# Substitutions in a minibinder against a rubrerythrin diiron-binding domain-containing protein

The target is a rubrerythrin diiron-binding domain-containing protein.

Target sequence: MDRSAFRQTIEVNEMLEDLMETESSDVLMIDYLSVISPSEQASFLWKQILESRRRHYDWLRSVYYQLNGRWPEVDQEIFRRPSSYEEGLTTQLTRTERRKLHMQSLMNQMLYASVYFSQSLQIIYNQLLYEELLLRHLRRF

Starting binder sequence: SEEFYQIVSKYTFEVKAARPEDAVDLLQQFVAEAGEVIEDPGVREFAREAAERVASSGASPEQKKHNSLRAIRAVHRAYARVEKAQ

Co-folded model of the target and the binder:
Amino acid sequence: MDRSAFRQTIEVNEMLEDLMETESSDVLMIDYLSVISPSEQASFLWKQILESRRRHYDWLRSVYYQLNGRWPEVDQEIFRRPSSYEEGLTTQLTRTERRKLHMQSLMNQMLYASVYFSQSLQIIYNQLLYEELLLRHLRRF
Amino acid sequence: SEEFYQIVSKYTFEVKAARPEDAVDLLQQFVAEAGEVIEDPGVREFAREAAERVASSGASPEQKKHNSLRAIRAVHRAYARVEKAQ
Repeated sequence: MDRSAFRQTIEVNEMLEDLMETESSDVLMIDYLSVISPSEQASFLWKQILESRRRHYDWLRSVYYQLNGRWPEVDQEIFRRPSSYEEGLTTQLTRTERRKLHMQSLMNQMLYASVYFSQSLQIIYNQLLYEELLLRHLRRF
Repeated sequence: SEEFYQIVSKYTFEVKAARPEDAVDLLQQFVAEAGEVIEDPGVREFAREAAERVASSGASPEQKKHNSLRAIRAVHRAYARVEKAQ
């Protein structure tokens, strides 16, 4: 492996690990926001976001495994309760936007890696677009 | 309280990182530690019952690990519901 490809592998692994470091805290935050949400309709949308986000992390884990031949071991962000429902919603919107940018960068770095990686990363990105739409809809409640 | 949510975060991480055969013991530790800061007796009893269902099930160690994570999440939601109602 040449030096350029080795550096790209290290950068990709760091990007994948960064994306997975919030898995535990996101699940707990979305569960919390679902419970304190202003209506059953809002709670239902949070549940849909949660199901999509859990699949998102499963796909990231699979990508990491296929790239490295081992499962990721990523230290998790500690869950902290948002100070309000509005703050929690804003946090999730901000995280989704940041994750979209990270996914775009990751997709660019892996553009010619293989069909498996290209398709897997596109699925993950589409999950983020879906979640963003639901989050923006929640803002209108 | 803030302490409850820190305990939830701690044990969610520890169970997820644990070997499947160790998950139920960690779930029981979660119930014991969380029980010291849960004021509502209904939520405390729900937590004990949830852990007992996982421990006494005939499920495989891997399935018990999965169910332990689900139990912690269920207790988290139950606590948040009672807190919201106050």

All structures here are predicted, and every binding outcome is computed from them rather than measured.

## Binder helices 1 and 4, facing target Y32 and the loop around F79

Q: The starting design is the first reference. Its E83, on helix 4, forms a salt bridge with target R81. What does E83Y do?

A: Predicted affinity decreases sharply. The variant cannot be placed reliably on the target, so its contacts are unknown. A bulky, rigid ring may be hard to accommodate here.

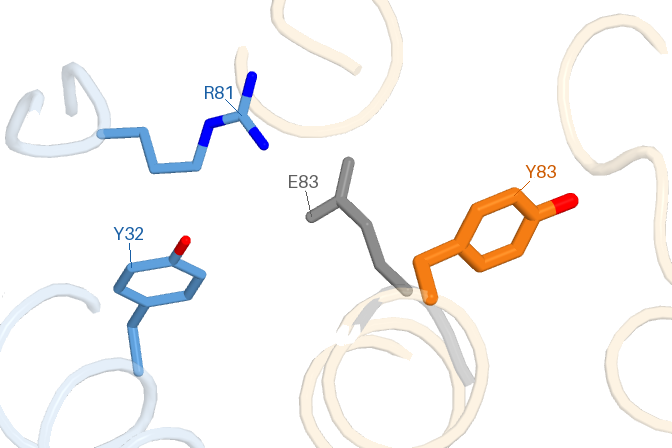
E83Y is overlaid on the reference pose near target Y32 and R81, with the old side chain gray, the new one orange and target residues blue. Here and below, any dashes link polar atoms that lie close in one sampled model; some don't hold up in repeat predictions, and the text doesn't count them.

Q: On helix 1, binder F13 rests against target D75 and Q76. How does F13N fare?

A: The modelled interaction gets much weaker, and no dependable binding arrangement emerges. The starting interface may be unable to spare the packing that the phenylalanine provides.

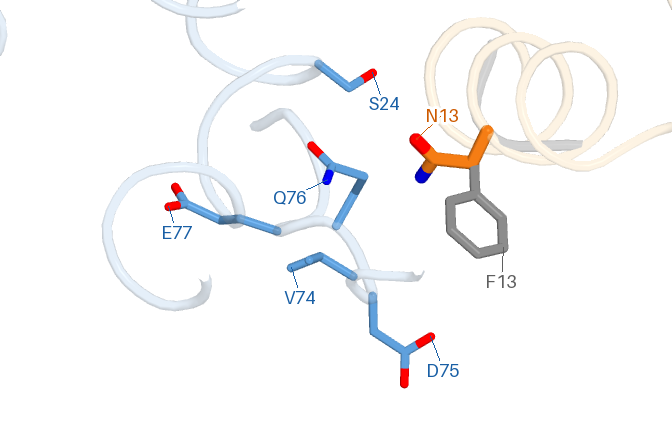
F13N is overlaid on the reference pose beside target S24, D75, Q76 and E77.

Q: Binder A80, on helix 4, sits against target Y32 and V35. What follows from A80L?

A: The substitution is computed to be highly unfavorable, leaving the binder's position uncertain. Alanine already reaches the target with just a methyl group, so there is probably too little room for leucine.

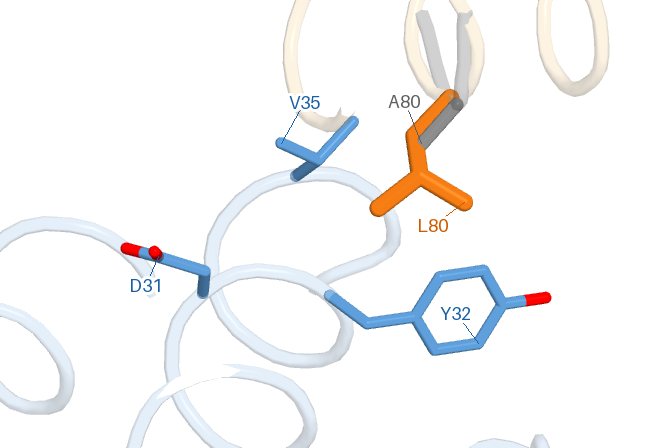
A80L is overlaid on the reference pose near target D31, Y32 and V35.

Q: Binder S9, on helix 1, touches target F79 and hydrogen-bonds to its backbone. What is the effect of S9I?

A: It is predicted to weaken binding greatly, with no trustworthy model of the complex. Isoleucine has no hydroxyl to offer the backbone, and its branched side chain may also crowd the target loop.

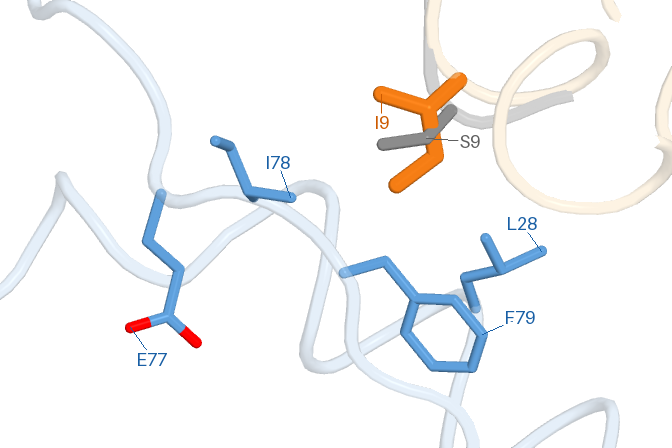
S9I is shown with target L28, E77, I78 and F79.

## Binder helix 4, near target R54 and D31

Q: Binder R70 makes no lasting contact with the target. What happens with R70E?

A: Predicted affinity increases greatly, and this variant becomes the reference. E70 forms a salt bridge with target R54, and binder H76 gains contact with target F79. Reversing the charge probably turns repulsion from R54 into attraction, which may help seat the helix.

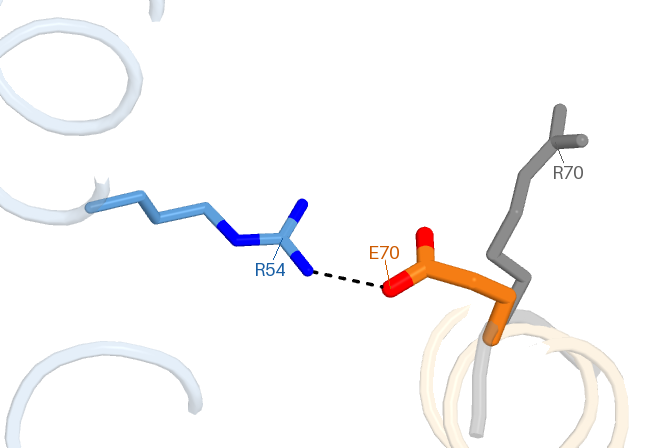
R70E is shown with target R54.

Q: Binder E70 now pairs with target R54. How does E70H compare?

A: The modelled interaction gets weaker, so E70 stays. Histidine holds no consistent contact, and binder H76 loses touch with target F79. Histidine is mostly uncharged at neutral pH, which suggests that the negative charge itself matters, beyond simply removing the arginine.

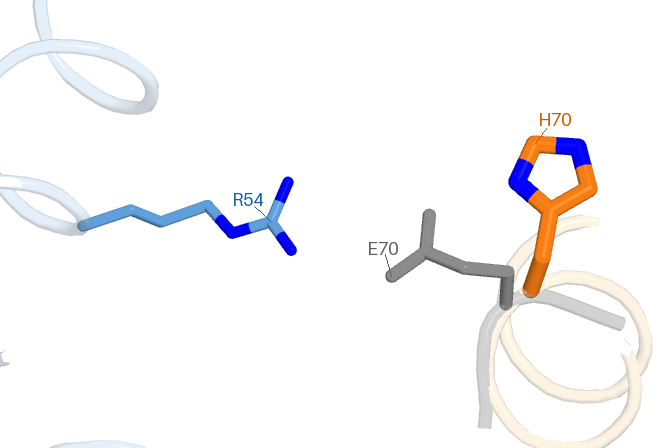
E70H appears beside target R54.

Q: Binder R73 lies against target V27 and forms a salt bridge with D31, while sitting near the target's similarly charged R54. What does R73A do?

A: It is computed to be strongly unfavorable. Alanine only grazes target D31, and contacts disappear between binder T12 and target L28 and between binder H76 and target F79. Any relief from charge repulsion seems outweighed by losing a side chain long enough to reach across the interface.

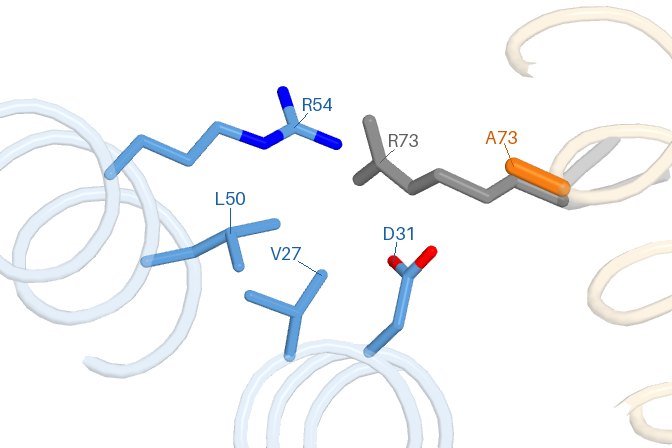
R73A is shown among target V27, D31, L50 and R54.

Q: Binder R77 touches target D31 and V35, making a salt bridge with the aspartate. What comes of R77F?

A: Predicted affinity decreases steeply. Phenylalanine still meets target V35 but no longer engages D31. Arginine likely suits this spot because its hydrocarbon stem can lie against valine while its charged tip pairs with aspartate.

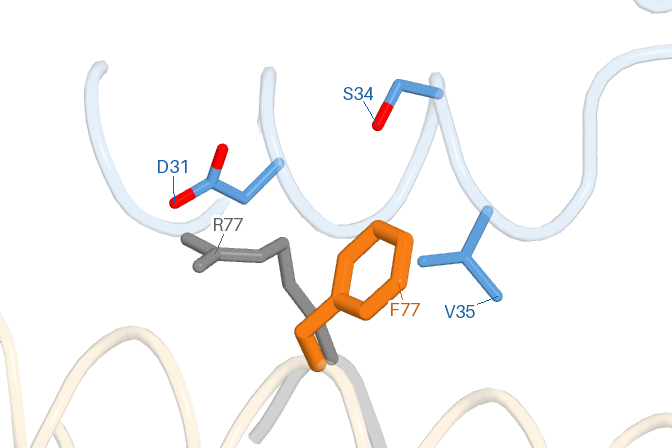
R77F appears with target D31, S34 and V35.

## Binder helix 1, near target Q76 and L28

Q: In the reference carrying R70E, binder F13 contacts target Q76. What does F13N do in this setting?

A: It is predicted to strengthen binding, and R70E+F13N becomes the reference. N13 keeps the contact with target Q76 and hydrogen-bonds to target S24 and the backbone of E77. The same substitution fares far worse in the starting design, which differs only at position 70. Perhaps the E70 salt bridge steadies the binder enough for a small polar side chain to find its partners.

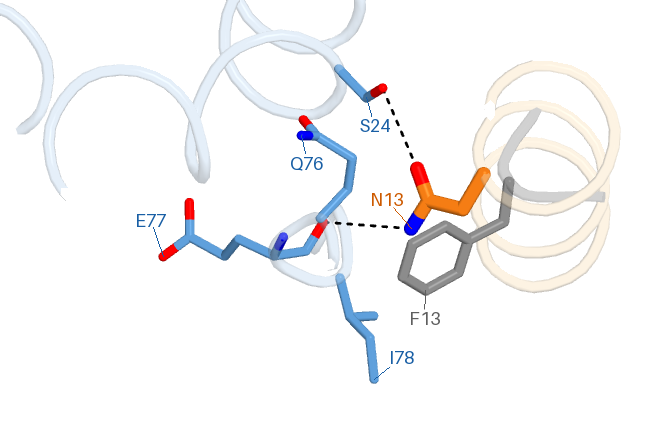
F13N is shown with target S24, Q76, E77 and I78.

Q: Binder V8 makes a nonpolar contact with target L28. How does V8Y fare?

A: The modelled interaction gets far weaker, and the binder cannot be positioned with confidence. Tyrosine is probably too large for the space that valine occupies.

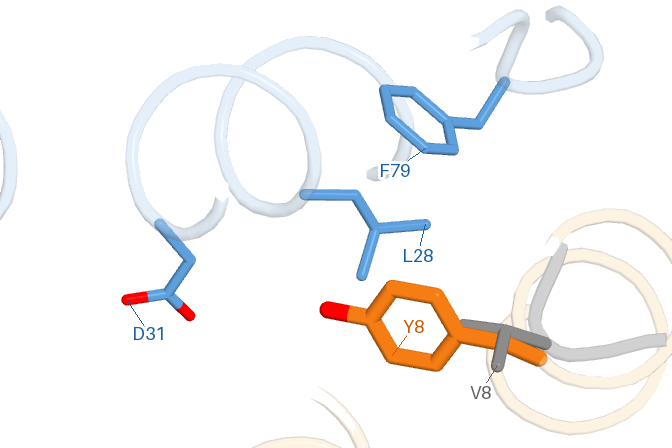
V8Y appears near target L28, D31 and F79.

Q: Binder T12 also leans on target L28. What is the effect of T12Y?

A: Predicted affinity is about the same, and the reference keeps T12. Tyrosine retains target L28 and also reaches S24. There seems to be room for a ring here, though the added contact brings no evident benefit.

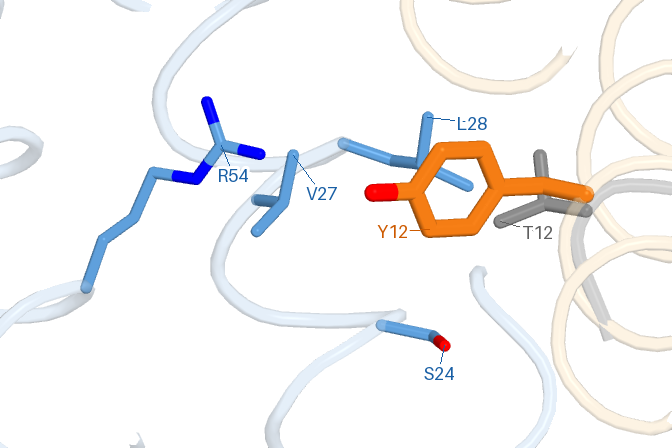
T12Y is shown with target S24, V27, L28 and R54.

## Binder helix 4 and the loop at G58

Q: On helix 4, binder H76 nestles against target L28, Y32 and F79. What happens with H76L?

A: The substitution is computed to be roughly neutral and is not kept. Leucine touches only target L28, suggesting that this position's contacts with the aromatic rings are dispensable in this reference.

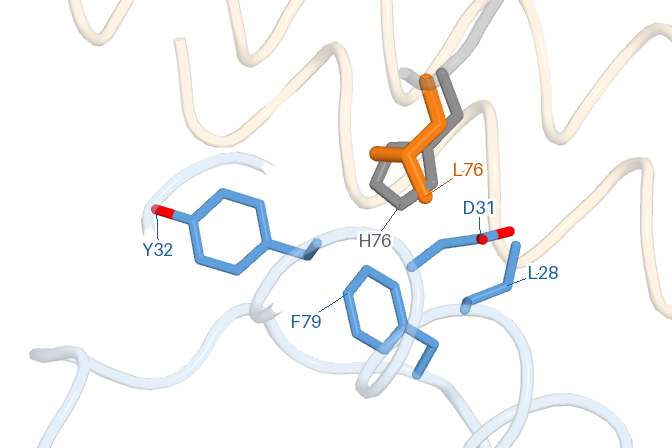
H76L appears among target L28, D31, Y32 and F79.

Q: Binder E83 still forms its salt bridge with target R81. What does E83Q do?

A: The modelled interaction hardly changes, and E83 stays. Glutamine, similar in size but uncharged, makes no persistent target contact, so the salt bridge appears to add little. This points toward bulk as the trouble with E83Y, although that trial uses a different reference.

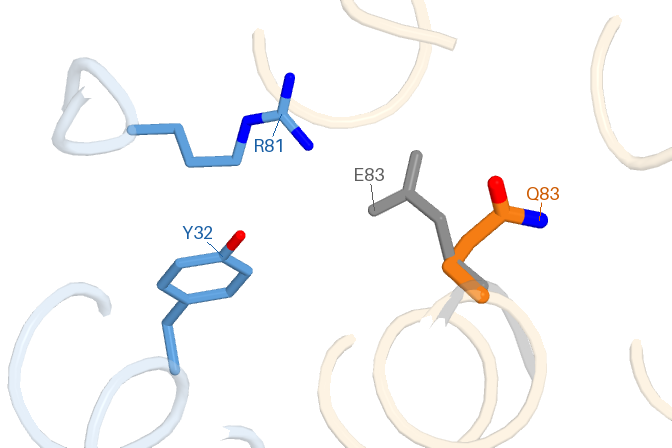
E83Q is shown with target Y32 and R81.

Q: Binder R73 contacts target V27 and pairs with target D31, close to target R54. How does R73Y compare?

A: Predicted affinity stays about level, so R73 remains. Tyrosine lies against target V27 and L28, while the salt bridge is lost, as is the contact between binder H76 and target F79. Set beside R73A, this suggests that a large side chain can do without the charge, with extra packing and less repulsion perhaps making up the difference.

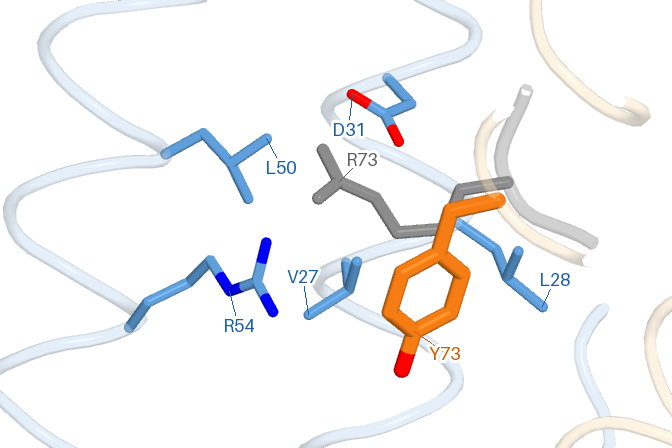
R73Y appears with target V27, L28, D31 and R54.

Q: Binder H76 has target L28, Y32 and F79 as its partners. What follows from H76W?

A: Computed binding is essentially unchanged, and H76 is retained. Tryptophan keeps those partners and hydrogen-bonds to the backbone of target L28. Meanwhile, binder Y5 trades target Y32 for R80, and binder N13 trades its hydrogen bond to target S24 for one to the Q76 backbone. These gains and losses may cancel.

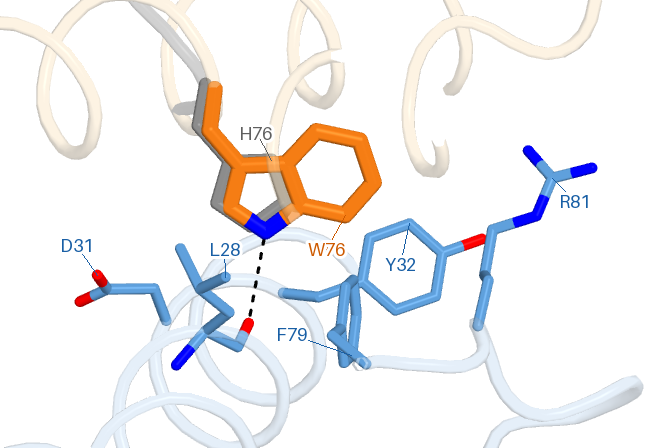
H76W is shown among target L28, D31, Y32, F79 and R81.

Q: Binder K84, on helix 4, touches target I36 and hydrogen-bonds to the backbone of target V35 and S37. What is the effect of K84L?

A: It is predicted to leave binding much as it is, and K84 stays. Leucine preserves the contact with target I36 but gives up the hydrogen bonds. Those bonds may be worth little in competition with water, or nonpolar packing may compensate.

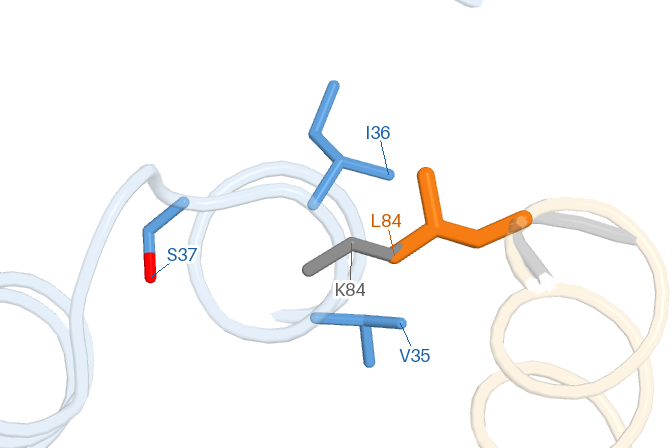
K84L appears beside target V35, I36 and S37.

Q: The binder's own R81, on helix 4, rests on target V35. What does R81F do?

A: It is computed to be very unfavorable. The binder shifts, with F81 meeting target Q48, Y130 and L134. Hydrogen bonds are lost from binder N13 to target S24 and from binder K84 to the backbone of target S37. The ring may favor a different patch at the expense of the original fit.

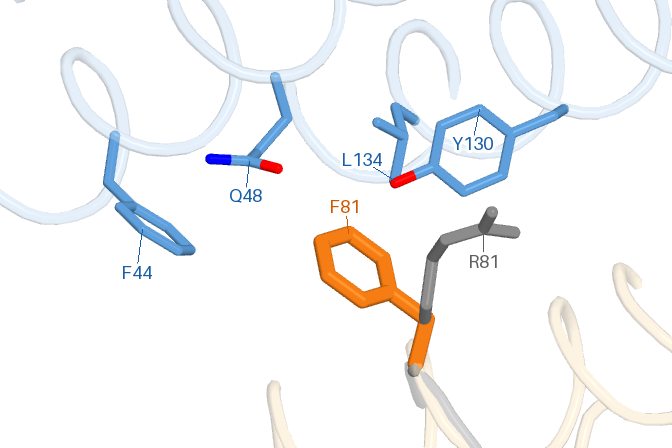
R81F is shown near target F44, Q48, Y130 and L134, with the reference binder overlaid on the variant's pose.

Q: Binder G58 lies in a loop and has no regular contact with the target. How does G58D fare?

A: Predicted affinity barely moves, and the substitution is not carried forward. Aspartate finds no stable partner either, probably because this position is too far from the target.

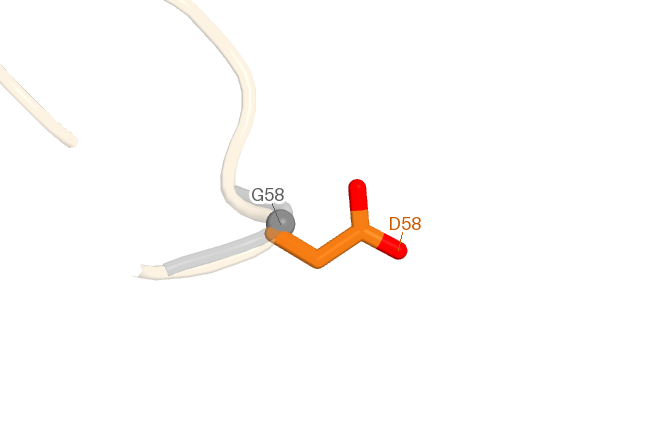
G58D is shown with no target residue near enough to draw.

## The interface as a whole

The best design is R70E+F13N, whose predicted affinity is far higher than that of the starting design and whose interface is modelled with confidence.

Its sequence: SEEFYQIVSKYTNEVKAARPEDAVDLLQQFVAEAGEVIEDPGVREFAREAAERVASSGASPEQKKHNSLEAIRAVHRAYARVEKAQ

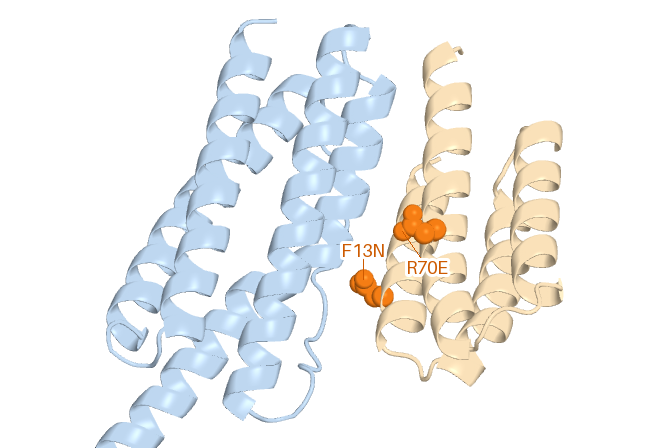
The whole complex is shown with the target pale blue, the binder pale orange and the side chains from R70E+F13N as orange spheres.

The predictions favor complementary charges on binder helix 4: glutamate at 70 for target R54, and arginine at 77 for target D31 and V35. Binder position 73 calls for a side chain large enough to reach target V27, with arginine and tyrosine doing about equally well. Around target V35, the models prefer to keep the binder's small A80 and its R81.

On helix 1, they favor compact side chains: V8 against target L28, S9 bonding to the backbone of target F79, and N13 bonding to target S24 and the E77 backbone. N13 is favored only with E70 in place. Binder E2, Y5 and K16 also contact the target, but no trial tests them.

The substitutions tried at binder positions 12, 58, 76 and 84 make little predicted difference, as does E83Q, so adding a contact need not improve a design. The predictions argue against extra bulk at 8, 9 and 80, aromatic replacements at 77, 81 and possibly 83, trimming 73 to alanine, and giving up the negative charge at 70.